Biochemist: An arginine beside a cluster of aspartates marks this site on a bacterial polymerase beta nucleotidyltransferase domain-containing protein.

The target sequence is: MISVSEGQLKIILDIIREFVPHCEVRAFGSRYKWTAKVYSDLDLSIEGEDKLDWTLMENIQEAFQESDLPFRVDILDWNAISPEFKKVIEQGYEVIYTA

The starting 94-residue minibinder is: ERYKLRVTIYFYDKDGELDYSKTYDPDQLGPFLFDENGNELTNLEDVIERAKEIAKELVEEYLFNGYSLIIYNEDGEPVFEDEDLPEYVRLRRR

The predicted pose of the binder on its target:
């Protein structure tokens, strides 16, 4: 399933460029198989050189919450999650932004 | 009549540490307002069951070691709590 429209992708990339222009951002996961005709979250992994500041992460989450996107965008810091969760993400993702 | 609920799901790693979380504010409850067939859920009990289903699906999909689920009403009071954690994880939470 296509996860976002062209206009939605523009909104997502504009927020990424504003807050984390030098990170690699990957889209992963999805529950769309069971809820394809309702609401799917968009899960994003953000990888910088080091762990991202807590305040930066909150500002990004706020920017997505205030956007016109009709679905929730959940973000995580690649450098802050468990090795087990990393392995799951590595099994299936799409790079949507790189510096 | 729509429910103004906040749903928070916490996911834990094998050491009992928070690994990931999802919070849905009232205006973002779509996954919890409709069943898997797109029918609108009309009572709190059905919304609770749907939230538990979603939490369990994500634990299986992302291989977390359990979850905690809390649903809040519009006054910020918890109206439902559930968790599916191994005892050793629960004892090690901080």
């Amino acid at each position: 399933m296509i996860s976002v429209s062209e206009g939605q992708l523009k909104i997502i990339l504009d927020i990424i460029r504003e807050f984390v222009p030098h990170c690699e951002v990957r889209a992963f996961g999805s529950r769309y198989k069971w809820t394809a005709k309702v609401y799917s979250d968009l899960d994003l992994s953000i990888e910088g050189e080091d762990k991202l500041d807590w305040t930066l992460m909150e500002n990004i989450q706020e920017a997505f919450q205030e956007s016109d996107l009709p679905f929730r965008v959940d973000i995580l810091d690649w450098n802050a999650i468990s090795p087990e969760f990393k392995k799951v993400i590595e099994q299936g993702y799409e790079v949507i932004y790189t510096a | 009549e729509r429910y103004k609920l906040r749903v928070t799901i916490y996911f834990y790693d094998k050491d009992g540490e928070l690994d990931y979380s999802k919070t849905y504010d009232p205006d973002q409850l779509g996954p919890f307002l409709f069943d898997e067939n797109g029918n609108e859920l009309t009572n709190l009990e059905d919304v609770i069951e749907r939230a538990k289903e979603i939490a369990k699906e994500l634990v299986e999909e992302y291989l977390f070691n359990g979850y905690s689920l809390i649903i809040y009403n519009e006054d910020g009071e918890p109206v439902f709590e559930d968790e599916d954690l191994p005892e050793y994880v629960r004892l090690r939470r901080r």

Structural biologist: Every structure and outcome here is a computed prediction, untested by experiment. The binder's second strand lies against that arginine, R72, and the target's D41, D43 and D74, while binder aromatics meet target Y39 and F85.

Biochemist: On that strand, binder D19 hydrogen-bonds to target S82 and touches F85. Which way does binding move with D19T?

Structural biologist: Downward, in the prediction. No reliable bound arrangement emerges; perhaps threonine's branching fits poorly beside S82.

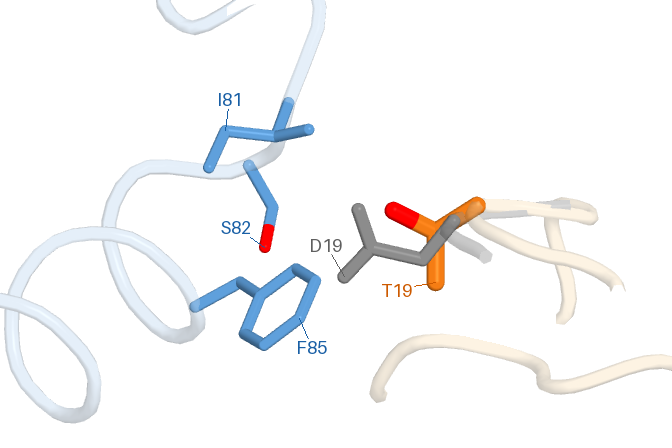
D19T overlaid on the earlier pose, with the old side chain gray, the new one orange, and target I81, S82 and F85 blue. Throughout, dashed lines are the polar contacts of just the one model drawn; the description keeps to bonds found in a majority of the models.

Biochemist: Binder loop residue G30 grazes target Y39. How does G30N compare with the start?

Structural biologist: It probably outperforms it, and becomes the current lead. Asparagine rests against Y39, and binder Y20 switches its hydrogen bond from target D43 to D74. Either adjustment may contribute.

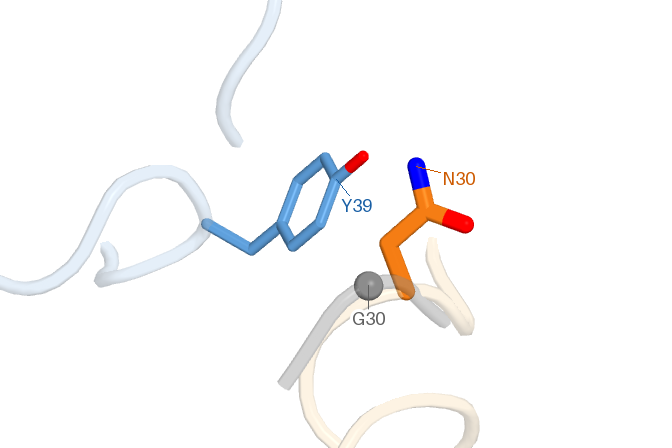
G30N beside target Y39.

Biochemist: Y62, on the binder's first helix, contacts target F28, G29, F85 and V88 and hydrogen-bonds to D43. How would you characterise Y62L?

Structural biologist: Impaired binding is predicted. Leucine keeps only F28, and binder E57 gains a salt bridge to target K37. That apparently cannot replace tyrosine's ring and hydroxyl.

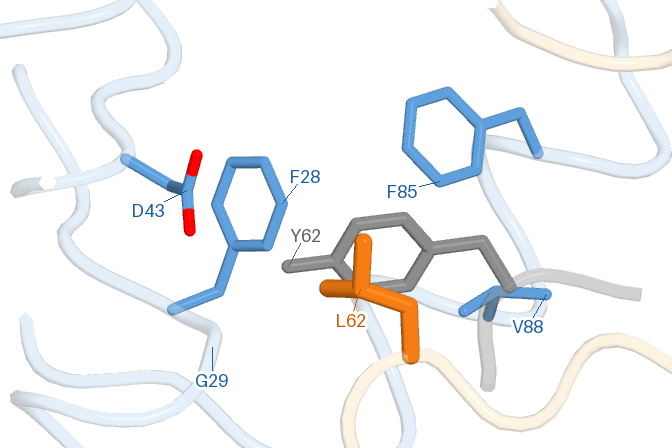
Y62L among target F28, G29, D43, F85 and V88.

Biochemist: Given binder D19's hydrogen bonding to target S82, can I order D19S without losing binding?

Structural biologist: Yes, predicted binding holds about steady, though the change is not kept. Serine only brushes target S82 and F85, so a small polar residue may suffice without that bonding.

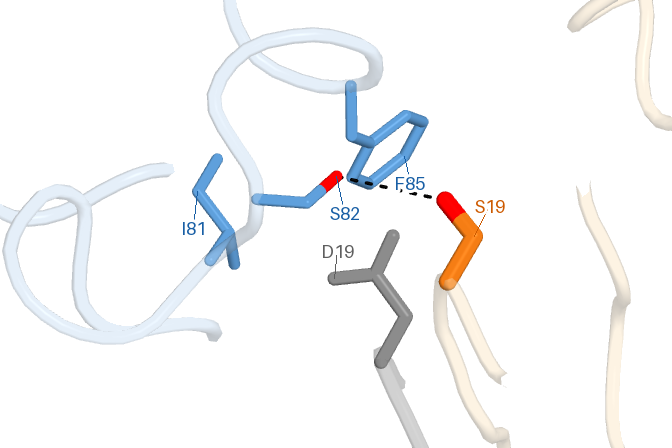
D19S near target I81, S82 and F85.

Biochemist: Binder loop residue F64 leans on target F85. Is F64I worth trying?

Structural biologist: Probably not; binding is predicted to fall sharply. The binder has no convincing placement, suggesting that branched isoleucine cannot reproduce the contact between aromatic rings.

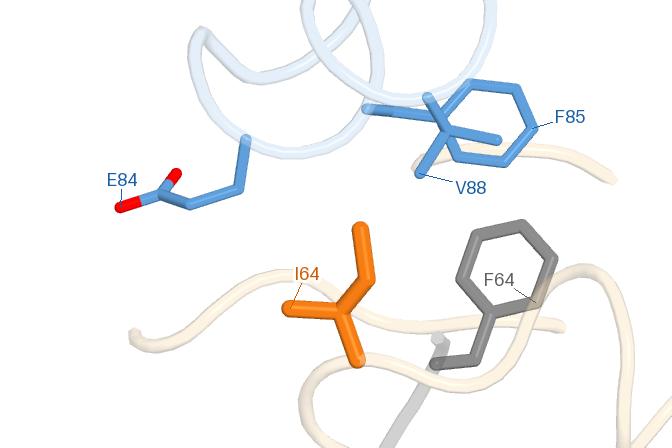
F64I near target E84, F85 and V88.

Biochemist: Binder loop residue D13 just reaches target S82. Is D13E a poorer binder than the current lead?

Structural biologist: No, it is predicted to be equivalent, and D13 stays. Glutamate skims target S82 and E84, keeping the same charge at the interface's edge, which may explain the tie.

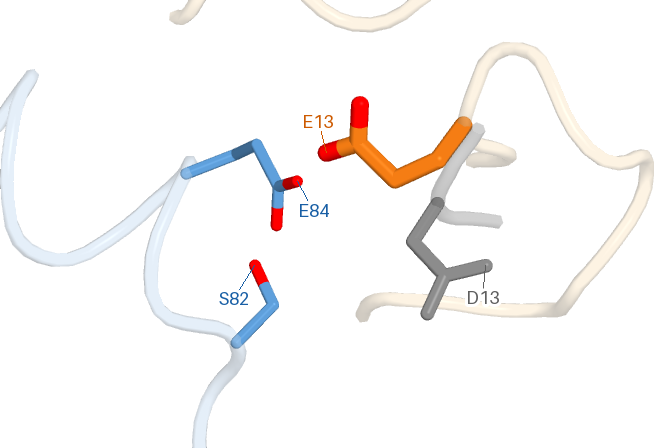
D13E beside target S82 and E84.

Biochemist: D19A replaces the binder's hydrogen-bonding partner for target S82. Where does binding go?

Structural biologist: Steeply downward, by prediction, with no dependable pose. Since serine is tolerated, alanine's lack of a polar group may be responsible.

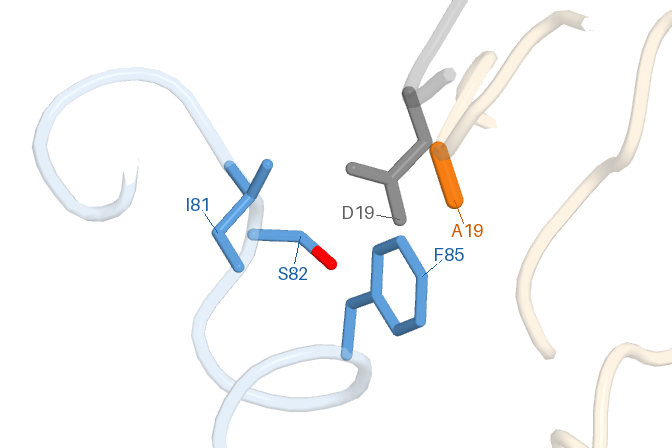
D19A near target I81, S82 and F85.

Biochemist: Binder Y62 spans target F28, G29, D43, F85 and V88. Evaluate Y62V against the current lead.

Structural biologist: It probably underperforms by a wide margin. No clear docking emerges, and valine is presumably too short to span the hydrophobic patch and D43.

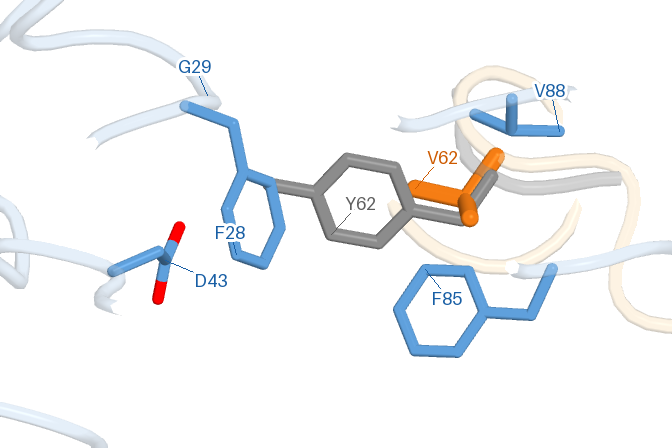
Y62V overlaid on the earlier pose, with target F28, G29, D43, F85 and V88.

Biochemist: Binder strand residue K22 forms salt bridges with target D41, D43 and D74, close to R72. What is the outcome of K22Y?

Structural biologist: Severely impaired binding is expected, and the pose becomes uncertain. Neutral tyrosine likely leaves the clustered aspartates without their countercharge.

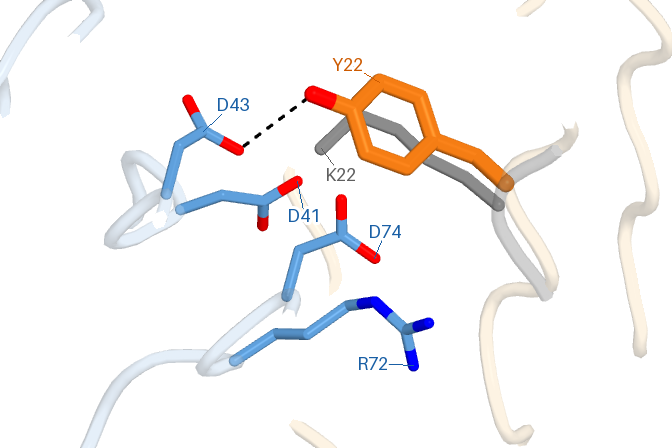
K22Y among target D41, D43, R72 and D74.

Biochemist: Binder D13 lightly touches target S82. Could I order D13N without sacrificing binding?

Structural biologist: Yes, predicted binding improves, and it joins G30N in the current lead. N13 has no stable target contact, so the effect looks indirect, possibly from removing negative charge near target E84. Binder Y20 gains target I81, and binder E61 trades its salt bridge with target K33 for contact with G29 and a hydrogen bond to S30's backbone. Binder Y62 loses target F28 and V88.

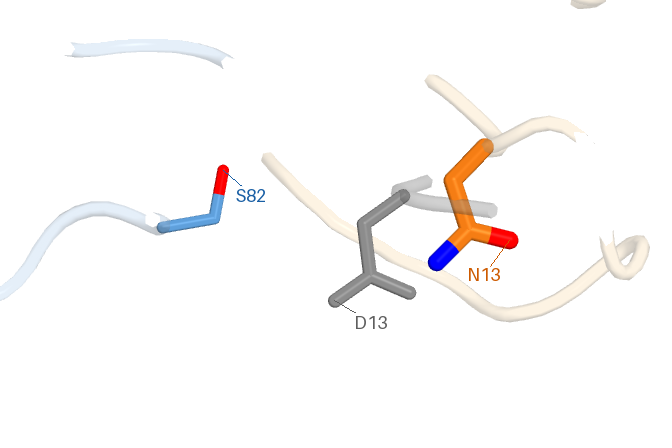
D13N near target S82.

Biochemist: Binder loop residue Q28 lies against target Q65 and hydrogen-bonds to R72. Is Q28R worthwhile?

Structural biologist: Probably not; a large drop is predicted. Arginine bonds instead to the target backbone at Q65 and L69, while binder L29 loses target P70. Repulsion from R72 may displace the loop.

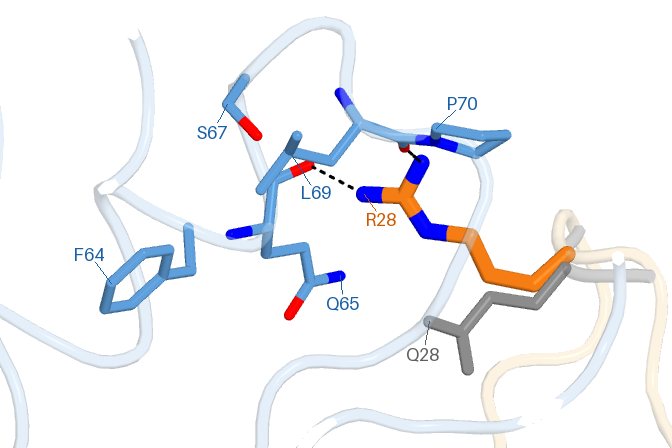
Q28R with the old binder overlaid on the new pose, near target Q65, S67, L69 and P70.

Biochemist: Binder D19 now bonds to target S82 while sitting near the like-charged E84. Does D19G make a poorer binder?

Structural biologist: Yes, a far poorer one in the prediction, with no trustworthy pose. Glycine removes the polar side chain and may also loosen the strand.

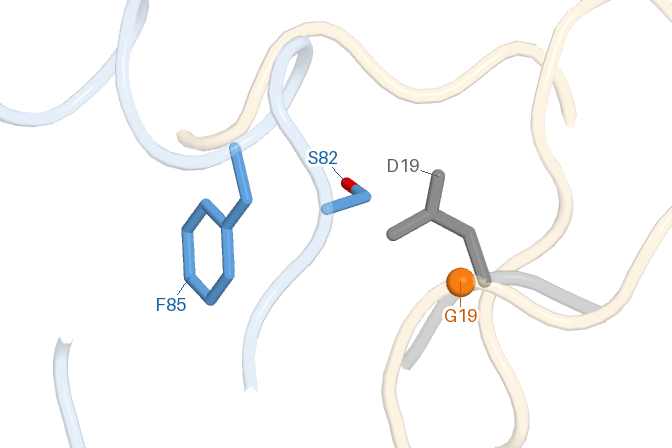
D19G beside target S82 and F85.

Biochemist: Binder N30 now only grazes target R72. Which direction does N30D take binding?

Structural biologist: Sharply downward, as modelled. Aspartate finds no lasting contact, and binder Q28 loses its hydrogen bond to R72. The added charge may disturb this loop's arrangement.

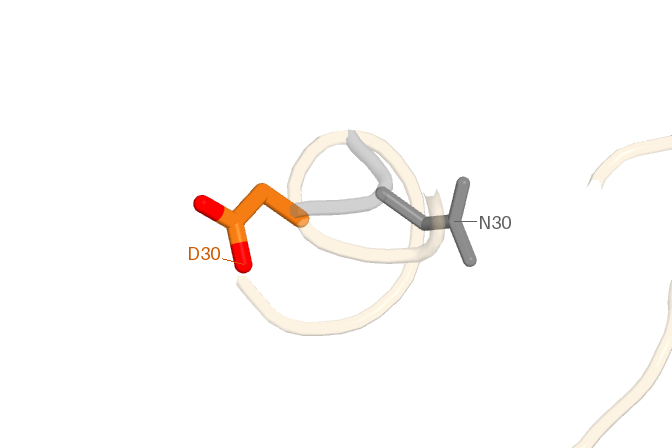
N30D with the old binder overlaid on the new pose and no target residue close enough to draw.

Biochemist: How does D19L, replacing the binder aspartate bonded to target S82, compare with the current lead?

Structural biologist: It probably underperforms badly. Leucine touches target E84, but contacts with target I81, P70 and V88 are lost elsewhere. Taken together, the substitutions suggest this position suits a small polar side chain without threonine's branching.

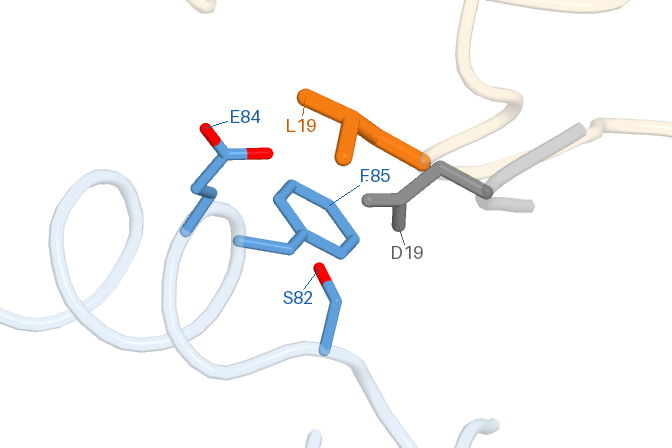
D19L near target S82, E84 and F85.

Biochemist: Binder F64 still rests on target F85. Characterise F64R.

Structural biologist: Greatly impaired binding is predicted. Arginine makes only glancing contact with target E84, F85 and V88. As with isoleucine, the missing aromatic ring is the likely cause.

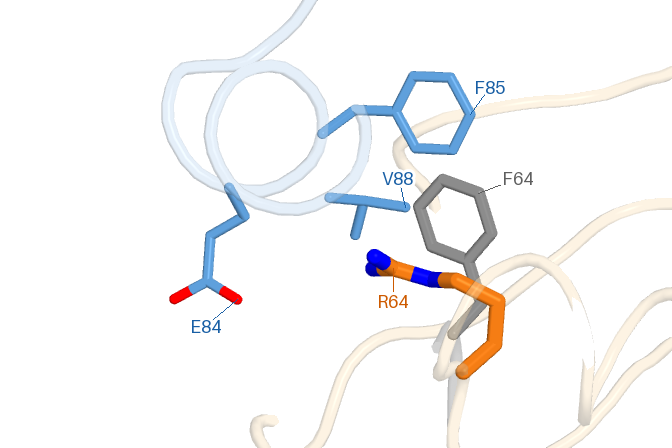
F64R near target E84, F85 and V88.

Biochemist: Binder loop residue L63 sits against target V88. Can I order L63Q and expect to keep binding?

Structural biologist: Yes, binding is expected to improve, and this becomes the current lead. Glutamine retains V88 and adds a hydrogen bond to target Q91. Its carbon stem plausibly preserves the packing while its amide reaches a polar partner.

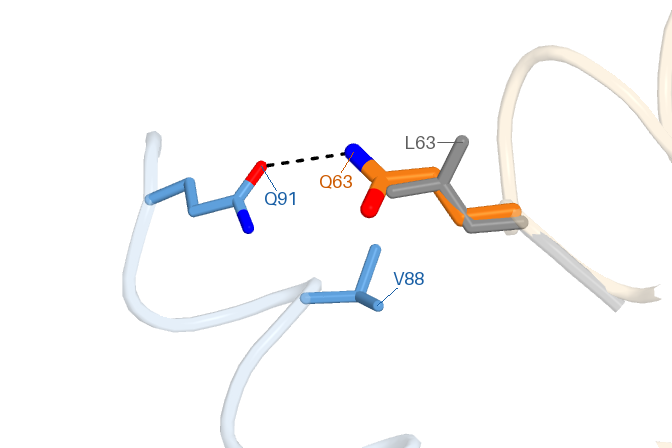
L63Q beside target V88 and Q91.

Biochemist: Binder N30 remains in faint contact with target R72. Is N30E worth making?

Structural biologist: Probably not; predicted binding falls steeply. Glutamate settles against target Y39, but neighbouring binder L29 loses target Y39 and P70. Touching Y39 is evidently not enough, and both acidic replacements seem to unsettle this loop.

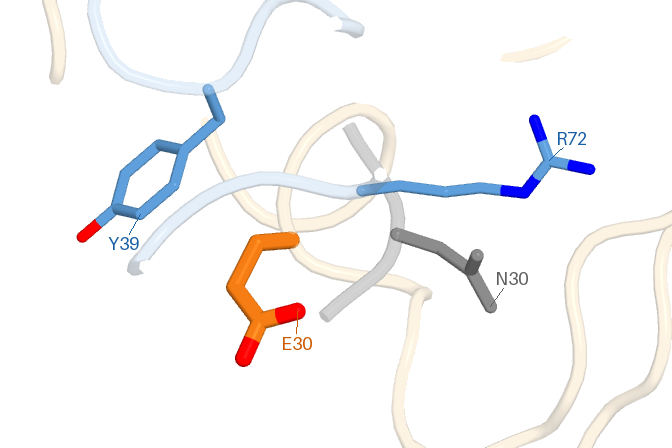
N30E near target Y39 and R72.

Biochemist: Binder Y62 now hydrogen-bonds to target D43 and contacts F85. Is Y62K a poorer binder?

Structural biologist: Yes, it is predicted to be much poorer, with no well-defined placement. Lysine could in principle pair with D43, but like leucine and valine it lacks the hydroxyl-bearing ring this position seems to need.

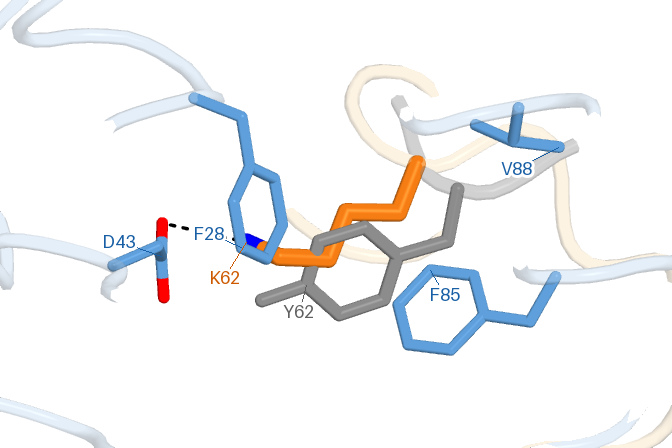
Y62K among target F28, D43, F85 and V88.

Biochemist: Which design comes out best overall?

Structural biologist: The one carrying G30N, D13N and L63Q. It is predicted to bind far better than the start, with a confidently modelled interface.

Its sequence is: ERYKLRVTIYFYNKDGELDYSKTYDPDQLNPFLFDENGNELTNLEDVIERAKEIAKELVEEYQFNGYSLIIYNEDGEPVFEDEDLPEYVRLRRR

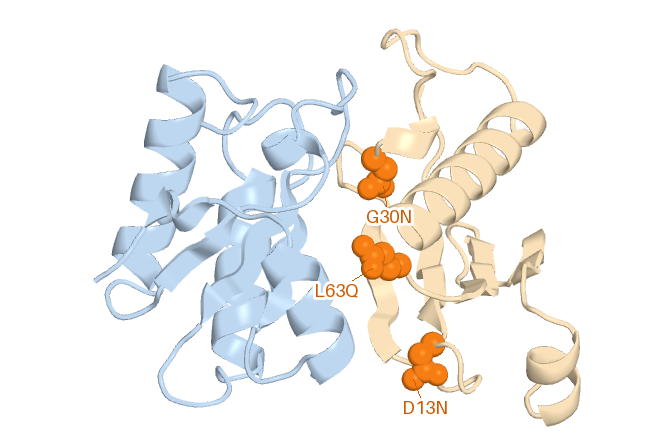
The final complex, with the target pale blue, the binder pale orange, and side chains that differ from the start as orange spheres.

Biochemist: What does this target want from a binder?

Structural biologist: The predictions favor a positive binder residue, K22, facing the target's aspartate cluster, and aromatic Y62 and F64 against target F85, with the tyrosine also bonding to D43. They favor aspartate or serine at binder position 19, beside target S82, and glutamine at 28, beside target R72. Binder Y20 also covers target L76, I81 and F85, binder T23 and Y24 meet target R72, and binder L29, P31 and F34 surround target Y39, though no variant tests those positions.

At the binder's edges, the predictions favor neutral amides: asparagine at 13 and 30, and glutamine at 63. They argue against acids at 30, arginine at 28, tyrosine at 22, glycine, threonine or hydrophobic residues at 19, and trading the rings at 62 and 64 for aliphatic or positive side chains.